# Side-chain replacements in a nanobody against a YbjN domain-containing protein

The target is a YbjN domain-containing protein: MSRSTSSEAIERGWDEPWYRIRSEGFEASFLPSDGEDLDEVCNVDVFVTMEDGSRWTATVFTVTEVERLMKLWAGTDEALGGRYFWVSDGLIVRDPGIDNMTAVITGLIENGEFSEVFQRVTNH

The starting nanobody, numbered sequentially along its chain: QLQLVESGGGLVQAGGSMRLSCAASGTIIDLLVGWHRQAPGKQRELVAKIFGPVTDYDDSVKGRFTISRDNTKNTVYLQMNSLKVEDTAVYYCAALDKSLGESMYWGQGTQVTVSS

In silico complex, binder last:
Amino acid sequence: MSRSTSSEAIERGWDEPWYRIRSEGFEASFLPSDGEDLDEVCNVDVFVTMEDGSRWTATVFTVTEVERLMKLWAGTDEALGGRYFWVSDGLIVRDPGIDNMTAVITGLIENGEFSEVFQRVTNH
Amino acid sequence: QLQLVESGGGLVQAGGSMRLSCAASGTIIDLLVGWHRQAPGKQRELVAKIFGPVTDYDDSVKGRFTISRDNTKNTVYLQMNSLKVEDTAVYYCAALDKSLGESMYWGQGTQVTVSS
């Protein structure tokens, strides 16, 4: 039996400026730009709080958004005019949307890859 | 404690341009910095953000607003072109150290008024 499709969010909603999704085993808090269709989000910062209380962060991009940014940078001198794309906590996904990104987070946790991709939040 | 001070707001005619500045009391190189705005009777909304070389914008301002930063001056800018009456709001600078969690430092805001 495949992973349950009922692993959809137990609870979700705005806690401005955050959009929060509580799923089995973690809570994800996204920082989308206002007015974005949540199904089309393609460039977003996210925090994940795990059941053990650990907190993690990444910036999630679609492949299309990475290409768009690199092309945009050709006109603005960022990243040597878009010759490279680099962020320290970046995760690239194929498809947009908060639900897809949440499913990717679930998959990373289940595959044991989460801590290699997300950056641990520290308490300084 | 990081402090943020916005400046550059005021009155401008529709179609005009304005640049807002957000001066930080400390280094901003590793911070996620955003401009938020709040129009009367509306919720505060994130309109632009910058982290490293990566920027993002609300759909209503794409192509008109540009966020940028000067790490040597610890300052973030919002260049606003082709201003519309609906851009009228108090604009707030916010900064977030992602390594420390979700807590944001907020400025006190600067009023932007776009007249027709």

All structures and binding outcomes here come from computation, not from measurement.

## 1. K98Q

If K98Q is introduced into the binder, binding is predicted to weaken sharply. In CDR3, K98 forms salt bridges with the target's D45 and D89, hydrogen-bonds to T59 and lies against F47 and T57. Glutamine can hydrogen-bond but has no charge to offer the two acids, which may be why this candidate has no reliable modelled placement.

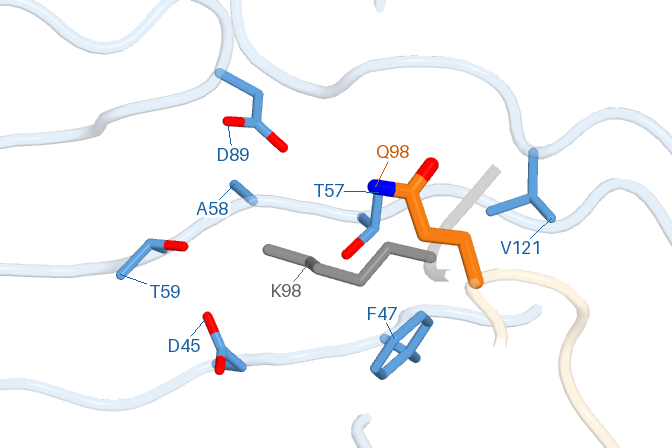
K98Q, with the old side chain in gray, the new one in orange and target residues including D45, T59 and D89 in blue. Here and below, any dashes link polar atoms that lie close in one sampled model; the text counts only contacts that most of the models share.

## 2. L100F

With L100F, predicted affinity stays about where it was. The CDR3 leucine only grazes the target's V121 and T122. Phenylalanine rests on target H124, while binder L46 loses its contact with target S33. This looks like an even trade, and L100 stays.

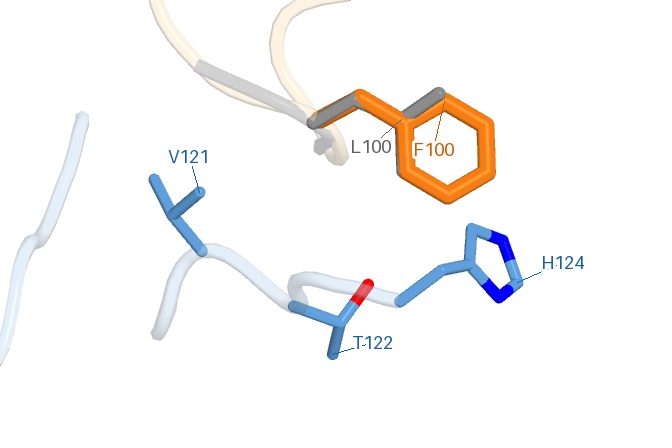
L100F beside target residues V121, T122 and H124.

## 3. K98N

In the K98N variant, modelled binding is far weaker than in the best design so far, still the starting sequence. Asparagine is neutral and shorter than glutamine, and again no dependable complex emerges. Both results suggest that the target's D45 and D89 call for lysine's charge and reach.

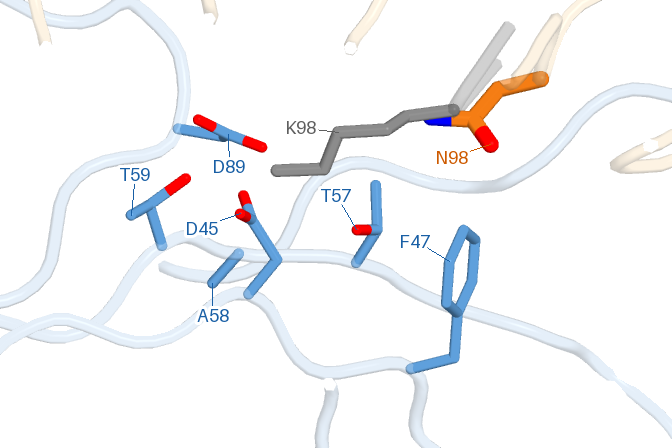
K98N laid onto the earlier design's pose, near target D45, T59 and D89.

## 4. F51V

Applied to this binder, F51V is predicted to be highly detrimental. F51 in CDR2 only brushes the target's D45, T59 and D89, yet the valine candidate cannot be placed with confidence. Such light contacts do not explain so large a loss, though a short, β-branched side chain may support the loop poorly.

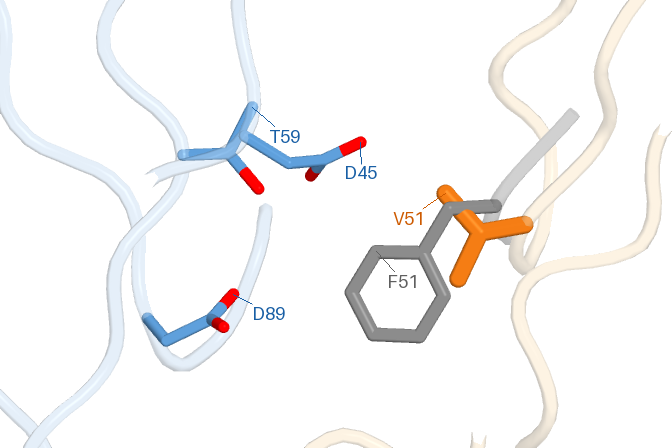
F51V with target residues D45, T59 and D89.

## 5. E102R

As far as predicted binding goes, E102R is very harmful. E102 in CDR3 makes a salt bridge with the target's R20 and sits against W18 and F47. With arginine, the binding geometry is uncertain, plausibly because a bulkier, positive side chain would now face the positive R20.

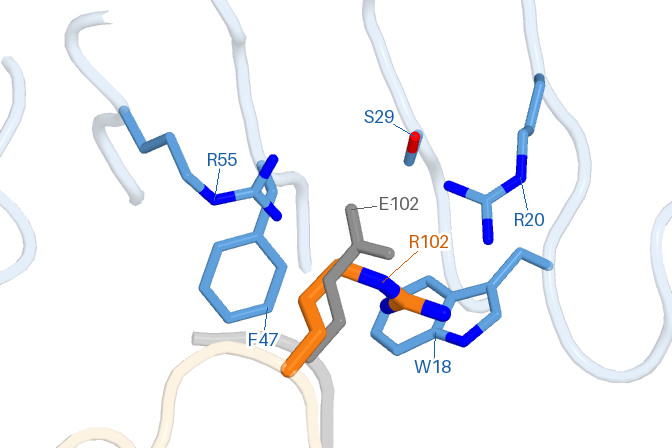
E102R superimposed on the earlier design's pose, with target W18, R20, F47 and R55.

## 6. D56K

If the binder takes on D56K, binding is expected to improve. D56 in CDR2 touches the target's N43 but lies near two of its acids, E36 and E65. Lysine keeps the N43 contact, hydrogen-bonds to that residue's backbone and forms a salt bridge with E36. Binder D58 also gains a hydrogen bond to target S33, while binder L46 and V54 let go of target L31 and W73, respectively. Relief of charge repulsion is a likely cause, and D56K is carried forward.

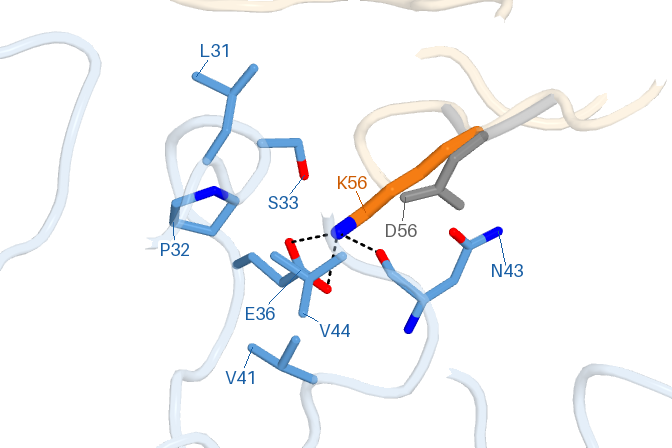
D56K among target residues including S33, E36 and N43.

## 7. E102L

In the event of E102L, computed affinity decreases. In the best design so far, E102 pairs with the target's R20 and R55 and hydrogen-bonds to its S29. Leucine retains only the packing against target W18 and F47, so hydrophobic contact alone seems a poor substitute for the carboxylate.

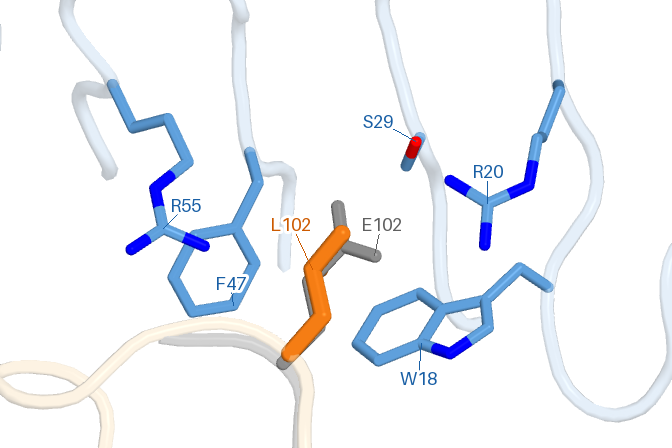
E102L with target W18, R20, S29, F47 and R55.

## 8. G101W

The G101W variant is predicted to bind far more weakly than the best design so far. G101 in CDR3 makes only glancing contact with the target's F47 and V121, and tryptophan leaves no trustworthy bound structure. There may be no room for an indole, or the loop may need glycine's backbone flexibility.

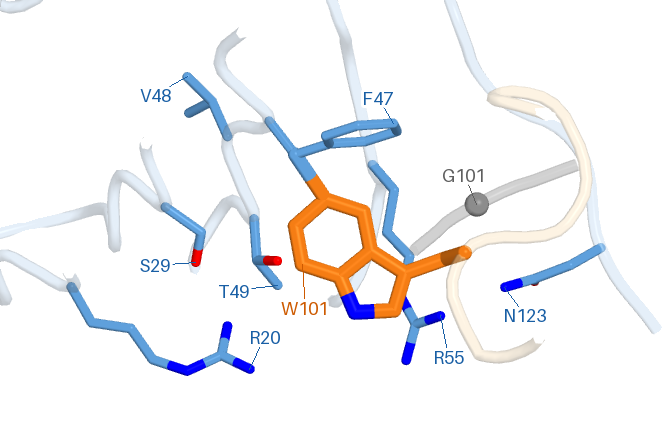
G101W near target residues including R20, F47 and R55.

## 9. T55D

T55D is predicted to be strongly detrimental to binding. The backbone of T55 in CDR2 hydrogen-bonds to the target's N43, whereas aspartate merely skims N43, L69 and L72. Binder V54 picks up target W73 and F85, but binder D58 loses its hydrogen bond to target S33. The lost bonds, plus a charge placed near two leucines, probably outweigh the added packing.

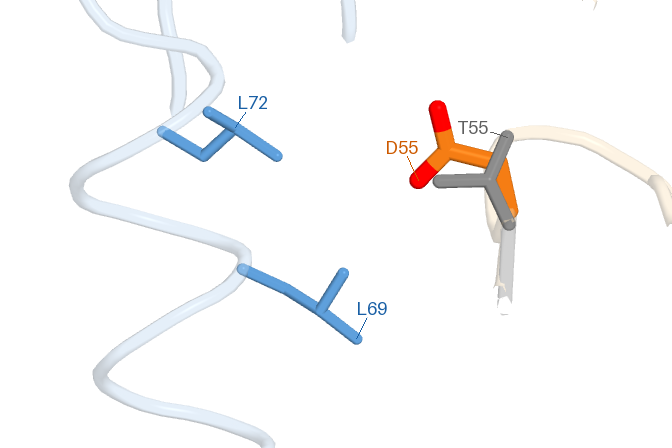
T55D beside target L69 and L72.

## 10. F51L

As far as modelled binding goes, F51L is about neutral. Like phenylalanine, leucine makes only faint contact with the target's D45 and T59, and binder V54 regains target W73. Leucine may supply enough length, or avoid the β-branching of valine, to keep the loop in shape. The replacement is not kept.

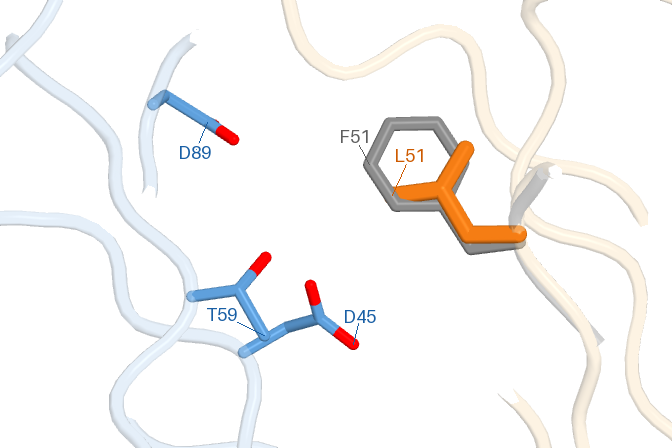
F51L with target D45, T59 and D89.

## 11. L32M

If L32M is introduced, binding is predicted to weaken. Both side chains at this CDR1 position lie against the target's L31 and D45, so the contacts do not account for the difference. The more flexible methionine may simply cost more to hold in place.

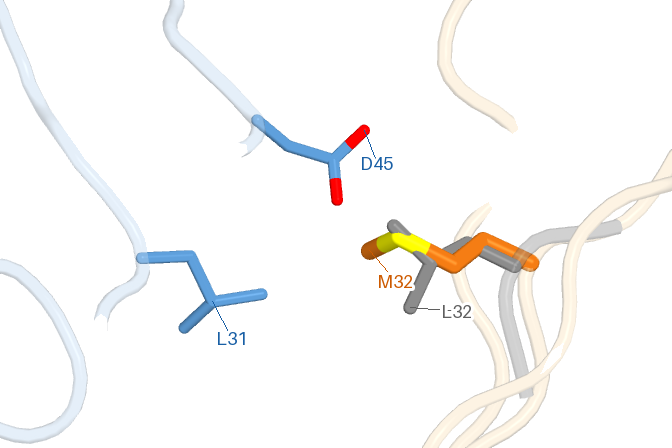
Binder replacement L32M next to target L31 and D45.

## 12. K56A

With K56A, predicted affinity increases. Alanine gives up lysine's salt bridge to target E36 and its hydrogen bond to target N43, which it now scarcely reaches. Elsewhere, binder H36, L46 and V54 settle against target P17, L31 and W73, respectively.

Since both lysine and alanine outrank aspartate, the earlier gain probably owes more to removing the acid than to adding a salt bridge. A small residue may also let the surrounding surfaces fit better. This candidate becomes the best design so far.

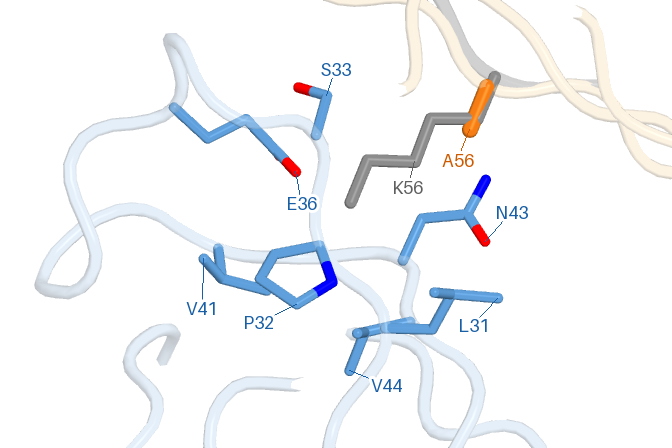
K56A among target residues including L31, E36 and N43.

## 13. V54T

In the V54T variant, modelled binding is about as strong as in the best design so far. V54 in CDR2 rests on the target's F61 and W73, and the similarly shaped threonine adds L69 and F85. Binder P53 gains target V87, but binder K49 loses its hydrogen bond to the backbone of target L31. The extra contacts bring no clear gain, so valine stays.

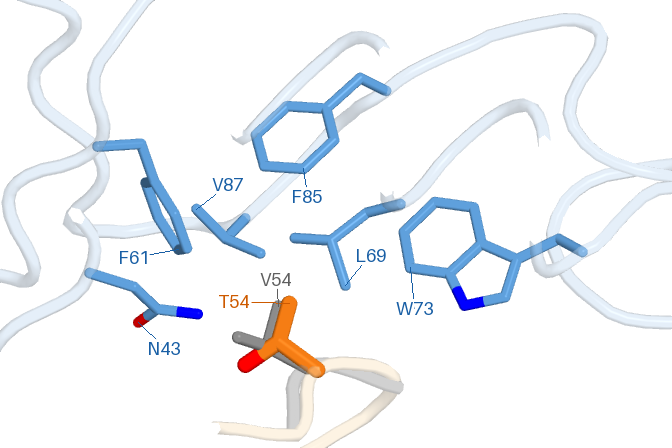
V54T with target residues including F61, L69, W73 and F85.

## 14. D58Y

Applied to this binder, D58Y is predicted to hurt binding. D58 in CDR2 sits against the target's S33 and hydrogen-bonds both to it and to the backbone of G35. Tyrosine only leans on G35. A compact hydrogen-bond acceptor appears to suit this target loop better than a large ring does.

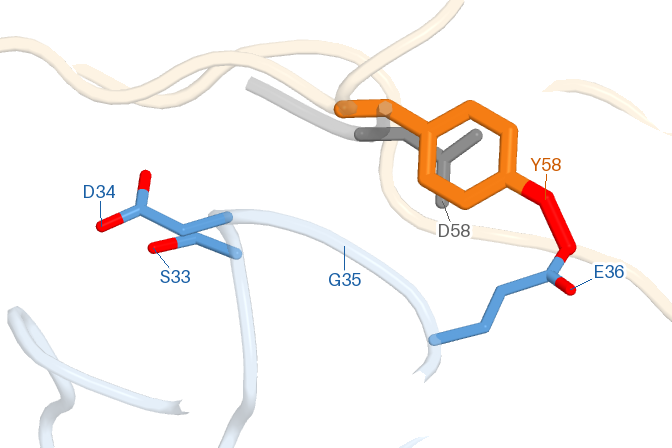
D58Y beside target S33, D34, G35 and E36.

## 15. F51R

As far as predicted binding goes, F51R is highly beneficial. Where phenylalanine hardly engages the target's D45, T59 and D89, arginine forms a salt bridge with D89. A second bridge appears between binder framework residue R69 and target E78, while binder L32 loses contact with target L31.

Valine fares badly here and leucine only matches phenylalanine, which suggests that sufficient length maintains the fit and positive charge improves it. F51R is carried forward.

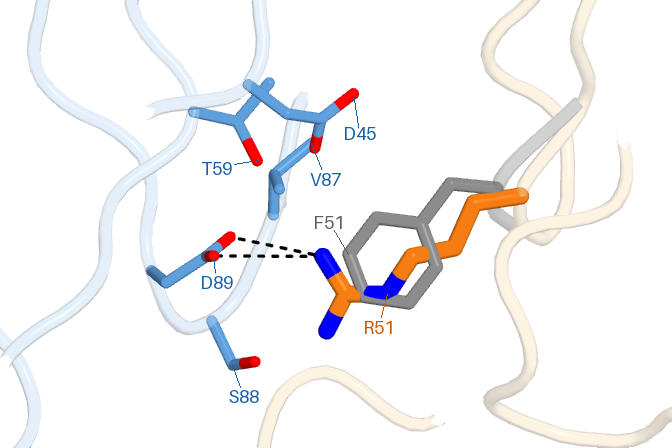
F51R with target residues including D45, T59 and D89.

## 16. L96W

If L96W is introduced, binding is expected to weaken greatly. L96 in CDR3 nestles against the target's W18 and F47. Tryptophan keeps W18 but trades F47 for target L31 and D45. Binder H36 also loses target P17, and binder D58 loses its hydrogen bond to target S33 and its packing against G35. These scattered losses suggest that the large ring shifts the binder, and L96 stays.

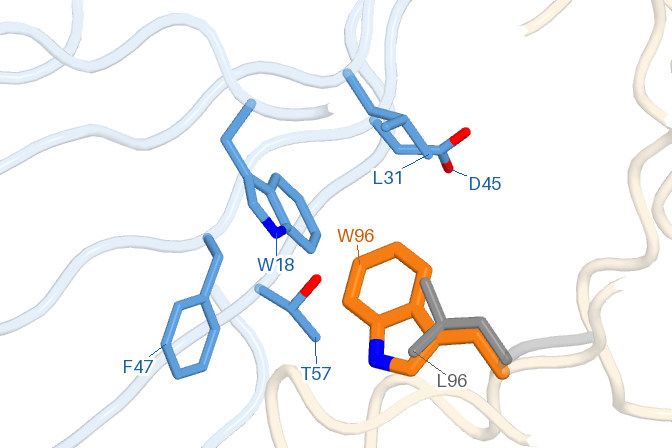
L96W among target W18, L31, D45, F47 and T57.

## The resulting design and what the target wants

The best design overall differs from the start by F51R and D56A, and is predicted to bind far better: QLQLVESGGGLVQAGGSMRLSCAASGTIIDLLVGWHRQAPGKQRELVAKIRGPVTAYDDSVKGRFTISRDNTKNTVYLQMNSLKVEDTAVYYCAALDKSLGESMYWGQGTQVTVSS

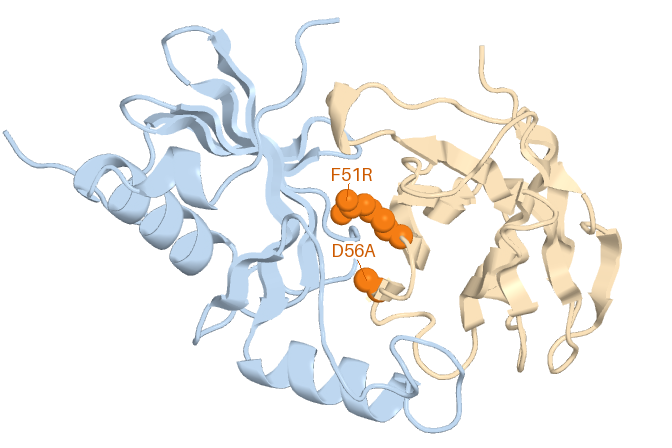
The whole final complex, with the target in pale blue, the binder in pale orange and the side chains from F51R and D56A as orange spheres.

The predictions favor long, positive side chains facing the target's D45 and D89, supplied here by binder R51, K98 and the unvaried K49. They favor an acid at binder position 102, opposite target R20, and a small neutral residue at position 56, near target E36 and N43.

Around these charges, they favor keeping the existing fit. In the binder, that means L96 against target W18 and F47, L32 against target D45, and valine or threonine at 54 against target F61 and W73. Binder T55 and D58 provide hydrogen bonds to target N43 and the S33–G35 loop, respectively.

The predictions argue against neutral amides at binder position 98, arginine or leucine at 102, aspartate at 55 or 56, valine at 51, methionine at 32, and the large aromatics tried at 58, 96 and 101.